# Side-chain changes in a nanobody against a TNase-like domain

A glycine, set between a proline and a pair of serines, marks a backbone-rich loop on the target, a TNase-like domain-containing protein from a Gammaproteobacteria bacterium. The site examined here took in that loop, neighbouring strands and a helical face. All structures and binding effects described below were computed, and none was measured.

Target sequence: MLIKNNILSGVKPFFFIAFGVMAYSSAALSEYVPFPGKLKVRLVNIEAANVVNVNFETWPGFGRTLRVTLPDVVLPGSSEKPAACELELANKALDLTTKYLKSANEISLVDVQMETSADTDVVTAVYTEKGSLVQALQKKGLARSSSIDAKKPWCK

Starting nanobody (VHH): QVQLQESGGGLVQPGGSLRLSCSASGSTYIISVMGWYRQALGKQRELVANIYRIGSTKYIDSVKGRFTISRDNAKNMVYLQMNSLKPEDTAVYFCNAVRIGAGGRPRRYDYWGQGTQVTVSS

The two are predicted to dock like this:
């Protein structure tokens, strides 16, 4: 019974392989939906055509105020020094939002999403008994989809 | 562009009253919030009161029940009625107007008056 001894010759290891691209996975943001479906709210303030403050009670005596930004739209007058024609359109948009919400019998949010339960700033749709505020603004040419024609000039 | 001019400051004894006025001119129709700030000597400017386009108001706790902000849209005027004045109310009072640049990322643009001095001392 012969046992062979294997002699291994050493090979000097290289240093280092240069280019592992470390792909950092973006952690997917967990969306917290504390109020799925329709949430009735009261109007508190209007800051812009697409930015409103609303209040609701989660339980009697437990009120919350949210700053709501309308999703996926661009509006005129967003820059620091917009042209006069753009300011006129911005005023029309603000007047539309003001009239639409102040005359409403019911205002609601749909599927409120937050990053944490402590968030007071949300991006969600705003509805009245007459329909979507975003669609009302878009029908009048006072808002556009952020994914379509977002960069087109507002003025001729 | 919005231009703001304050008036109504002065010297008053503790417990006295003053009414500040702010006249707004220019492109005032796009202003969503107007308010009053104050800056005491050696301190940072602080909010006192806001009045929103729809008529709602907000106050800091130290002035609630003593100060009242109001608006006259026909005259483009904003007022601050200050009652039960205290020495700690001594400051330069500034009128403020806010436009929110509407868009995907709303941005705040502030306009300021030059200020009016309020002094509360015996």
């Amino acid at each position: 019974m012969l046992i062979k001894n294997n002699i291994l010759s050493g090979v000097k290891p290289f240093f280092f392989i240069a280019f592992g691209v470390m792909a950092y996975s973006s952690a997917a943001l967990s969306e917290y939906v504390p109020f799925p479906g329709k949430l009735k709210v009261r109007l508190v303030n209007i800051e812009a055509a697409n930015v409103v403050n609303v209040n609701f009670e989660t339980w009697p005596g437990f009120g919350r105020t949210l700053r709501v930004t309308l999703p996926d739209v661009v509006l005129p007058g967003s820059s620091e020094k917009p042209a006069a024609c753009e300011l006129e359109l911005a005023n029309k948009a603000l007047d539309l939002t003001t009239k639409y919400l102040k005359s409403a019998n019911e205002i609601s949010l749909v599927d409120v999403q937050m990053e944490t339960s402590a968030d007071t700033d949300v991006v969600t749709a705003v509805y009245t008994e007459k329909g979507s505020l975003v669609q009302a603004l878009q029908k009048k040419g006072l808002a556009r989809s952020s994914s379509i024609d977002a960069k087109k000039p507002w003025c001729k | 562009q919005v231009q703001l001019q304050e008036s109504g400051g002065g010297l008053v004894q503790p417990g006295g009253s003053l009414r500040l006025s702010c006249s707004a001119s220019g492109s005032t129709y796009i202003i969503s919030v107007m308010g009053w700030y104050r800056q005491a000597l050696g301190k940072q400017r602080e909010l006192v009161a806001n009045i929103y386009r729809i008529g709602s108001t907000k106050y800091i706790d130290s002035v609630k029940g003593r100060f009242t902000i109001s608006r006259d849209n026909a005259k483009n005027m904003v007022y601050l009625q200050m009652n039960s004045l205290k020495p700690e109310d001594t400051a330069v009072y500034f009128c403020n107007a806010v436009r929110i640049g509407a868009g995907g990322r709303p941005r705040r643009y502030d306009y300021w008056g030059q200020g009016t001095q309020v002094t509360v001392s015996s």

Residues are numbered sequentially along each chain, not by an antibody scheme. At the outset, the nanobody's CDR1 lay against target Glu47, Leu87 and Asn91. CDR2 covered the target strand from Leu43 to Ile46 and the helix beside it, while CDR3 extended across the target's Ala48 to Val51 and along its loop from Leu75 to Pro82. Every mutation was in the nanobody, and each variant was compared with the parent sequence, the best design up to that point.

## 1. p.Ala102Thr

Ala102 in CDR3 packed against target Leu75. With threonine there, the nanobody was predicted to bind more tightly, and the mutation was carried forward.

Thr102 kept that packing and hydrogen-bonded to the backbone of target Leu75, Pro76 and Ser78, while its own backbone bonded to target Asn50 and Gly77. A short hydroxyl side chain probably suited the loop's available backbone groups, outweighing the loss of a bond between binder Ser56 and target Asn45.

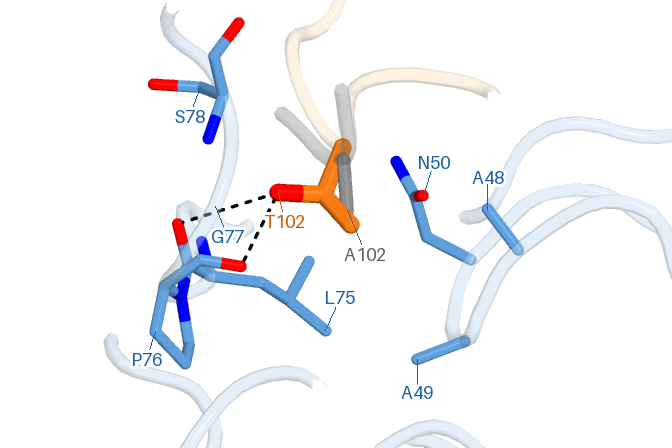
Close-up of p.Ala102Thr with target Asn50 and Leu75 to Ser78, showing the old side chain in gray, the new one in orange and target residues in blue. In every panel, a dashed line is a polar contact in that particular model; the text counts only contacts that most of the models share.

## 2. p.Thr102Ser

Serine removed the methyl group of Thr102, the residue nested in the target's Leu75 to Ser78 loop. Predicted affinity was lower, so threonine stayed.

Ser102 still touched target Leu75 and bonded through its backbone to target Asn50, but the hydrogen bonds to the loop disappeared. The methyl branch may have been needed to orient the hydroxyl.

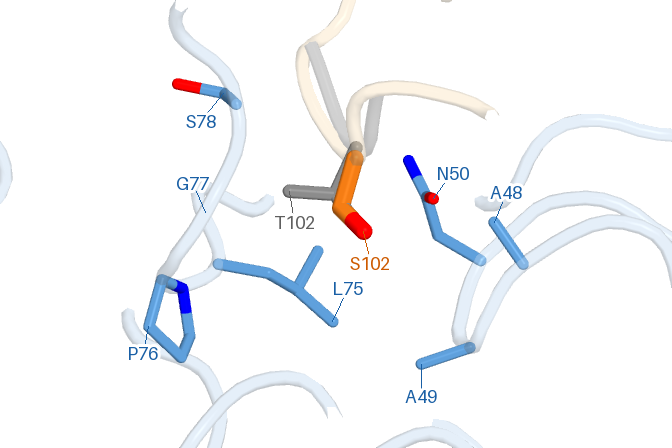
Position 102 in p.Thr102Ser, beside target Asn50 and Leu75 to Ser78.

## 3. p.Tyr52Gln and p.Gly103Tyr

Tyr52 in CDR2 rested on target Asn45, and the backbone of Gly103 in CDR3 hydrogen-bonded to target Asn50. The double variant ranked far lower and was discarded.

No reliable bound arrangement emerged. Either the loss of a ring at 52 or new bulk at 103 could have been responsible.

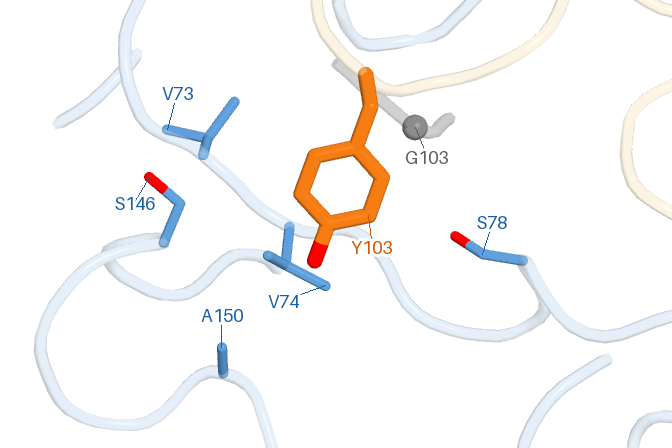
The p.Gly103Tyr mutation with target Val73, Val74 and Ser78.

## 4. p.Tyr109Arg

Tyr109 in CDR3 lay over target Ser79 and Glu80 and hydrogen-bonded to the Glu80 backbone. Arginine was expected to give a much weaker binder, and the parent sequence was retained.

The variant could not be placed confidently on the target. A positive charge near a glutamate might seem attractive, but it apparently could not replace the ring's flat packing surface and hydroxyl.

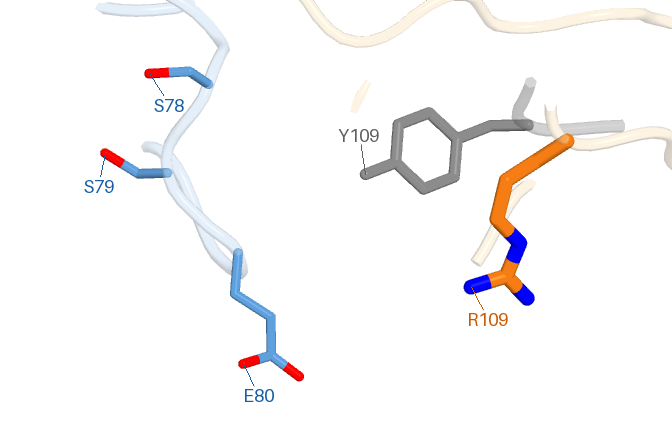
Close-up of p.Tyr109Arg beside target Ser78, Ser79 and Glu80.

## 5. p.Tyr52Leu and p.Ile54Phe

Within CDR2, Tyr52 touched target Asn45, and Ile54 packed on target Val44, Asn45, Ile46 and Lys102. The modelled interface deteriorated sharply, and neither mutation was kept.

The new contacts were too uncertain to interpret. Phenylalanine may have been too large to lie between strand and helix, although the change at 52 could equally have mattered.

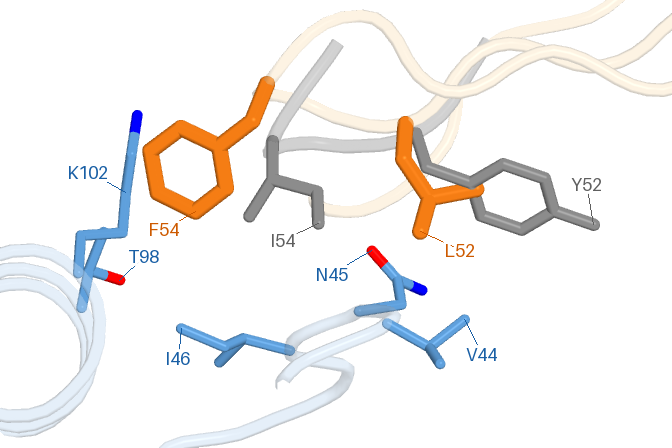
The p.Tyr52Leu and p.Ile54Phe variant laid onto the parent's pose, with target Val44 to Ile46, Thr98 and Lys102.

## 6. p.Gly103Asn

Here Gly103, whose backbone bonded to target Asn50, was changed alone. The variant was predicted to bind far more weakly, and glycine remained.

Its position on the target was unresolved. Because the original contact used only the backbone, glycine probably contributed by leaving room or by permitting a turn that other residues adopt less easily.

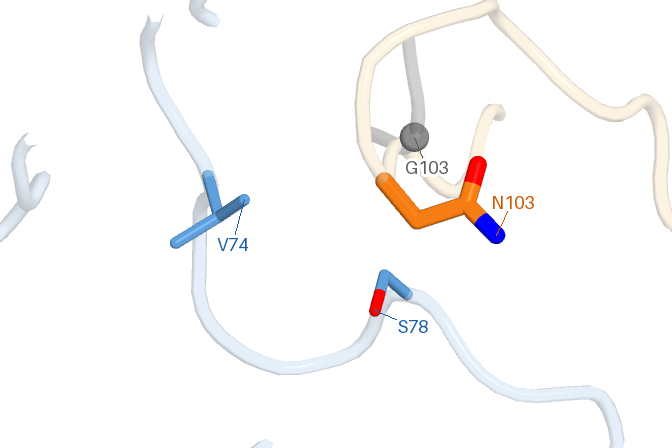
The p.Gly103Asn mutation near target Val74 and Ser78.

## 7. p.Ser32Val and p.Ile100Ala

Ser32 in CDR1 touched target Glu47 and hydrogen-bonded to its backbone, while Ile100 in CDR3 packed on target Glu47 and Ala48. Predicted affinity was much lower, and the pair was dropped.

No dependable pose was found. Removing a hydroxyl and a hydrophobic surface together may have left this strand poorly held, but the effects could not be separated.

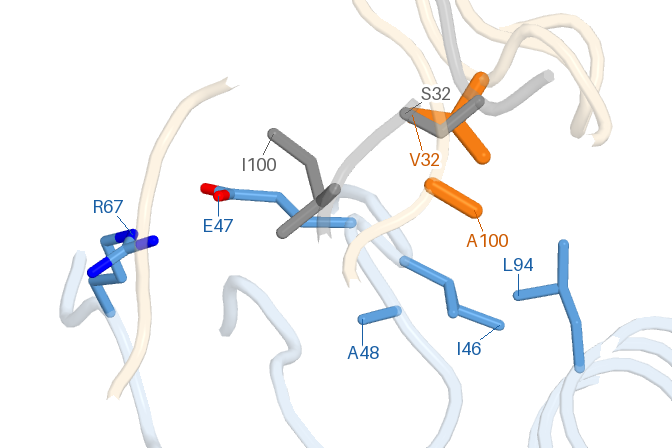
Close-up of p.Ser32Val and p.Ile100Ala with target Ile46 to Ala48, Arg67 and Leu94.

## 8. p.Tyr52Ser and p.Ile100Trp

This variant shrank Tyr52, which contacted target Asn45, and enlarged Ile100, which covered target Glu47 and Ala48. It ranked far below the parent sequence and was set aside.

The complex was poorly defined. Tryptophan may have crowded the strand, or serine may have left a gap where the tyrosine ring had been.

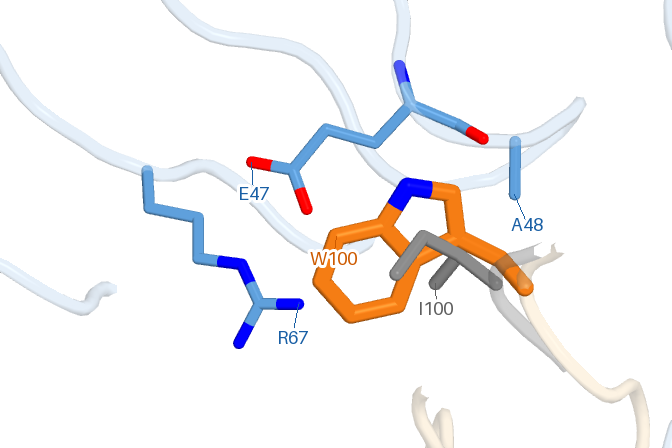
The p.Ile100Trp mutation, laid onto the parent's pose, with target Glu47, Ala48 and Arg67.

## 9. p.Tyr109Thr

Threonine offered a hydroxyl on a short side chain in place of Tyr109, which packed on target Ser79 and Glu80 and bonded to the latter's backbone. A much weaker binder was expected, so tyrosine stayed.

No trustworthy contacts could be assigned. Taken with the arginine variant, this suggested that the ring's shape and reach mattered, beyond simple hydrogen-bonding capacity.

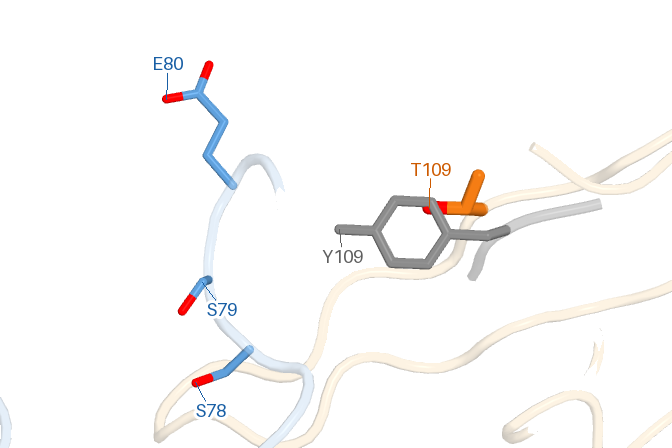
Position 109 in p.Tyr109Thr, next to target Ser78 to Glu80.

## 10. p.Arg53Tyr and p.Ile54Leu

Arg53 in CDR2 packed on target Leu94, formed a salt bridge with Asp95 and hydrogen-bonded to Thr98. Its neighbour Ile54 touched target Val44 to Ile46 and Lys102. The modelled interface improved, and both mutations entered the parent sequence.

Tyr53 gave up the salt bridge but packed on target Ile46, Leu94 and Thr98, keeping a hydrogen bond to Thr98. Leu54 lay on target Leu43, Asn45 and Ile46 and bonded to Asn45 through its backbone. CDR1 contacts also shifted: binder Thr28 gained a backbone bond to target Asn91, while binder Ser32 lost its bond to target Glu47. Better hydrophobic filling between strand and helix plausibly explained the gain, though neither mutation could be credited alone.

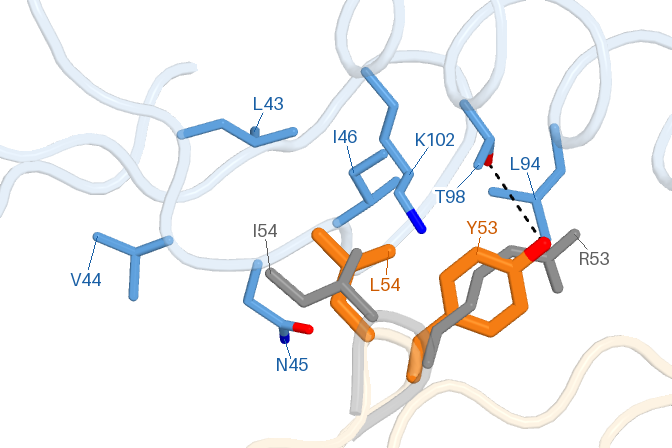
Close-up of p.Arg53Tyr and p.Ile54Leu with target Leu43 to Ile46, Leu94, Thr98 and Lys102.

## 11. p.Pro106Ile

Pro106 in CDR3 packed on target Val51 and Thr69. With isoleucine, predicted affinity was far lower, and proline was retained.

Ile106 touched the same residues, so local packing did not explain the result. Elsewhere, binder Thr102 lost its backbone bond to target Asn50, and binder Tyr53 lost its contact with target Ile46 and its bond to Thr98. Proline's rigidity may have helped to position the whole paratope.

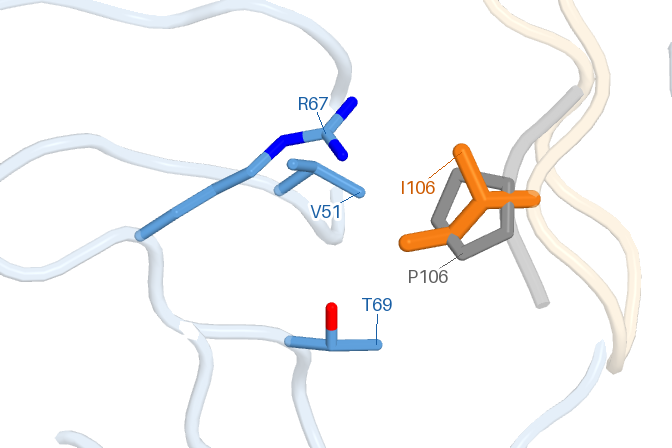
The p.Pro106Ile mutation with target Val51, Arg67 and Thr69.

## 12. p.Tyr53Met and p.Thr102His

Tyr53 contacted target Ile46, Leu94 and Thr98, and Thr102 bonded to target Asn50 and the Leu75 to Ser78 backbone. The variant was predicted to bind much more weakly and was not pursued.

Met53 kept target Ile46 and Leu94 but lost Thr98. His102 packed on target Ala48, Ala49, Leu75 and Ala90 and bonded to the backbone of Ala49 and the loop, but no longer to Asn50. Binder Thr28 also released target Asn91. The new contacts apparently did not compensate for those lost.

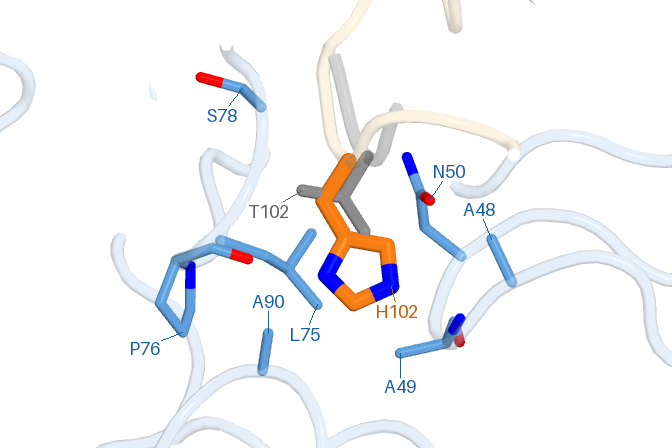
Position 102 in p.Thr102His, among target Ala48 to Asn50, Leu75, Pro76, Ser78 and Ala90.

## 13. p.Thr102Val

Valine preserved the shape of Thr102 but lacked the hydroxyl directed at the target's Leu75 to Ser78 backbone. This variant ranked far lower, leaving threonine in place.

It yielded no convincing complex. A methyl group facing polar backbone atoms was probably costly. Together with the serine result, this implied that the loop favored both threonine's branch and its hydroxyl.

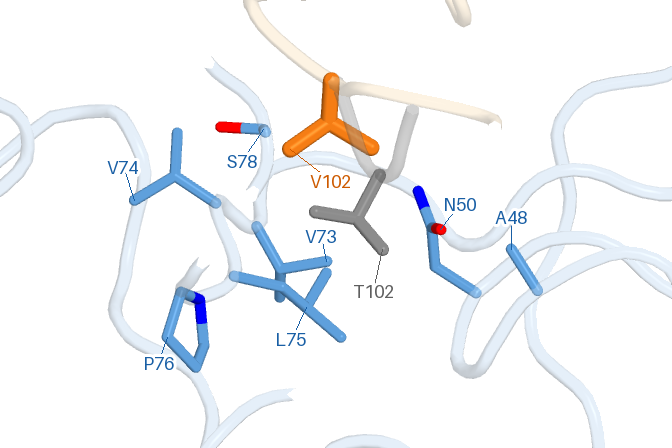
Close-up of p.Thr102Val with target Ala48, Asn50, Val73 to Pro76 and Ser78.

## 14. p.Leu54Ala and p.Gly103Ser

Leu54 packed on target Leu43, Asn45 and Ile46, and Gly103 made its backbone bond to target Asn50. The modelled interface deteriorated greatly, and both mutations were discarded.

The binding orientation was uncertain. Alanine presumably covered less of the strand, while serine may have disturbed the CDR3 turn, as asparagine might have done.

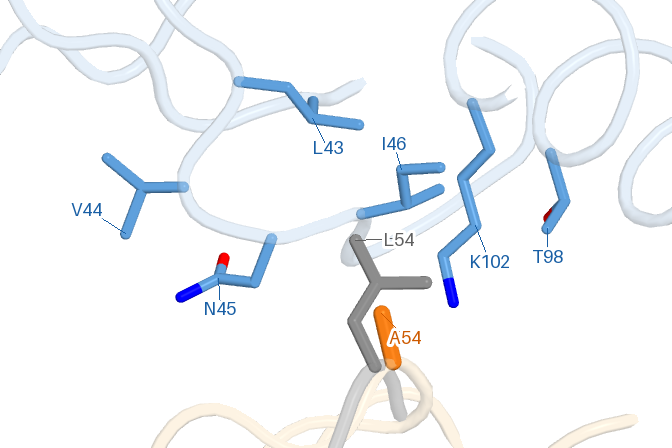
The p.Leu54Ala mutation with target Leu43 to Ile46, Thr98 and Lys102.

## 15. p.Tyr53Leu and p.Gly103Leu

Leucine replaced both Tyr53, which spanned target Ile46, Leu94 and Thr98, and Gly103, which bonded to target Asn50. The result was expected to be a far weaker binder, and the parent sequence stood.

Leu53 reached only target Leu94, and Leu103 touched target Ser78 instead of bonding to Asn50. Binder Leu54 lost its bond to target Asn45, and binder Thr102 lost its bond to target Leu75 and now met Asn50 through its side chain. Although binder Ser32 regained its bond to target Glu47, both CDR2 and CDR3 seemed less well seated.

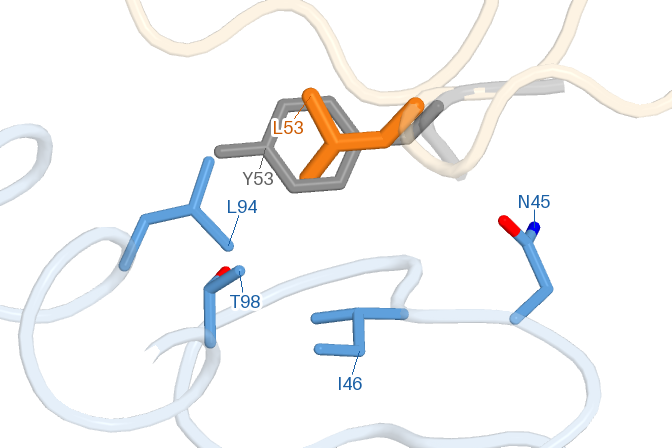
Close-up of p.Tyr53Leu with target Asn45, Ile46, Leu94 and Thr98.

## 16. p.Arg99Leu

Arg99 in CDR3 hydrogen-bonded to the backbone of target Gly77, Ser79 and Glu80. Predicted affinity was much lower with leucine, so arginine was kept.

The variant had no well-defined pose. A guanidinium group can donate hydrogen bonds to neighbouring carbonyls at once, and leucine probably left those of the loop without a partner.

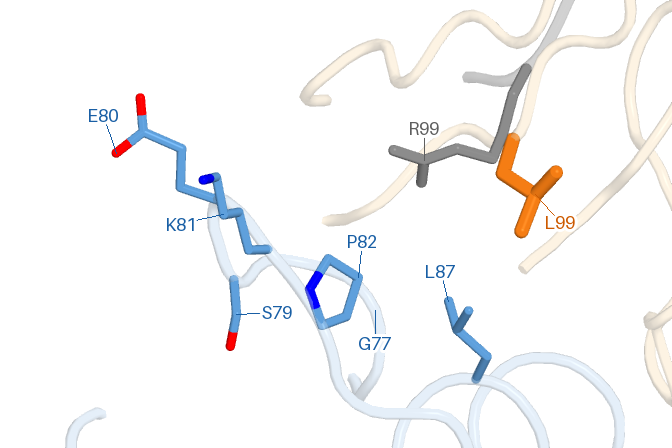
The p.Arg99Leu mutation with target Gly77, Ser79 to Pro82 and Leu87.

## 17. p.Ile30Gly and p.Ser32Thr

In CDR1 of the parent sequence, Ile30 packed on target Leu94 and Ser32 on target Glu47. The double variant was predicted to bind more tightly and became the new parent.

The Gly30 backbone bonded to target Asn91, while the corresponding bond from binder Thr28 disappeared. Thr32 bonded to the target Glu47 backbone and packed on both Glu47 and Leu94. Binder Tyr29 gained contacts with target Glu88 and Asn91, and binder Arg99 with target Leu87. Glycine may have let CDR1 settle against the helix while threonine took over the Leu94 contact, but neither was tested alone.

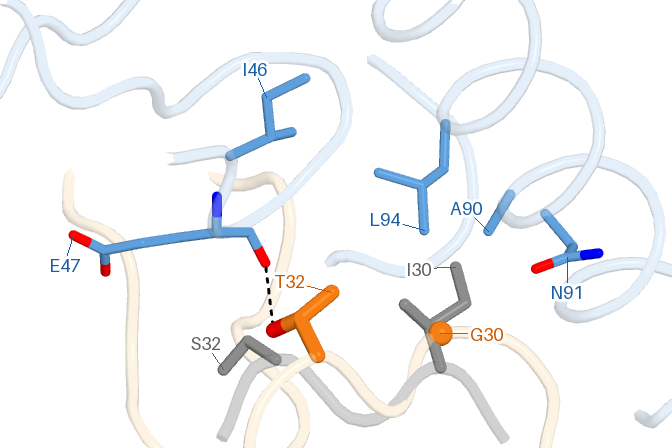
Close-up of p.Ile30Gly and p.Ser32Thr with target Ile46, Glu47, Ala90, Asn91 and Leu94.

## 18. p.Gly104Pro and p.Tyr109His

Gly104 in CDR3 only grazed target Thr69, whereas Tyr109 packed on target Ser79 and Glu80 and bonded to the Ser78 and Glu80 backbone. The variant ranked far lower and was not adopted.

Its placement was unreliable. Histidine may have lacked tyrosine's reach, or proline may have forced CDR3 into another shape.

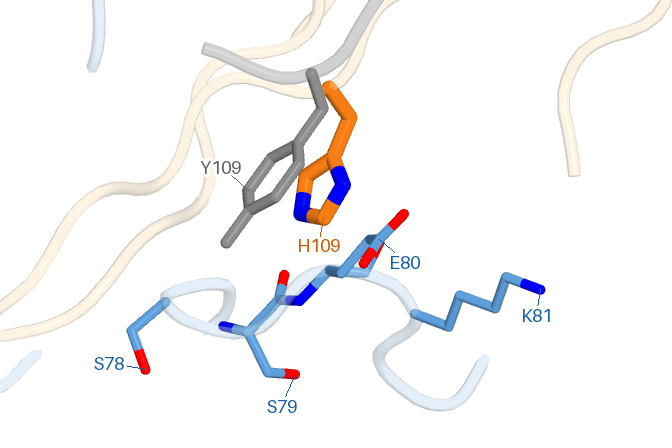
The p.Tyr109His mutation, laid onto the parent's pose, with target Ser78 to Lys81.

## The resulting design and the preferences of the site

Variant 17 was the best overall, carrying p.Ile30Gly, p.Ser32Thr, p.Arg53Tyr, p.Ile54Leu and p.Ala102Thr. It ranked far higher than the starting nanobody, and its interface was predicted with confidence.

Final sequence: QVQLQESGGGLVQPGGSLRLSCSASGSTYGITVMGWYRQALGKQRELVANIYYLGSTKYIDSVKGRFTISRDNAKNMVYLQMNSLKPEDTAVYFCNAVRIGTGGRPRRYDYWGQGTQVTVSS

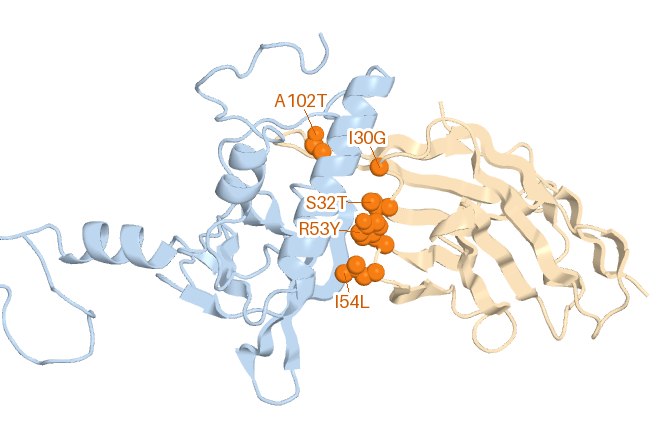
The whole final complex, with the target in pale blue, the nanobody in pale orange and side chains that differ from the start as orange spheres.

Along the target's Leu75 to Glu80 loop, the predictions favored side chains able to hydrogen-bond to backbone: arginine at binder position 99, the branched hydroxyl of threonine at 102 and the long aromatic reach of tyrosine at 109. They also favored Gly103 and Pro106, probably for the shape these gave CDR3.

Between the target's Leu43 to Glu47 strand and its helix, the predictions favored hydrophobic packing edged with hydrogen bonds, supplied by the binder pairs Tyr53 with Leu54 and Gly30 with Thr32. The salt bridge to target Asp95 was dispensable in that setting. Binder Tyr52 and Ile100 were changed only alongside other residues, always unfavorably, so retaining them was the cautious reading.

The changes to avoid, on these predictions, were removing hydrogen-bond donors that face the target loop, adding a side chain at binder position 103, replacing Pro106 and exchanging Tyr109 for a shorter or more flexible residue.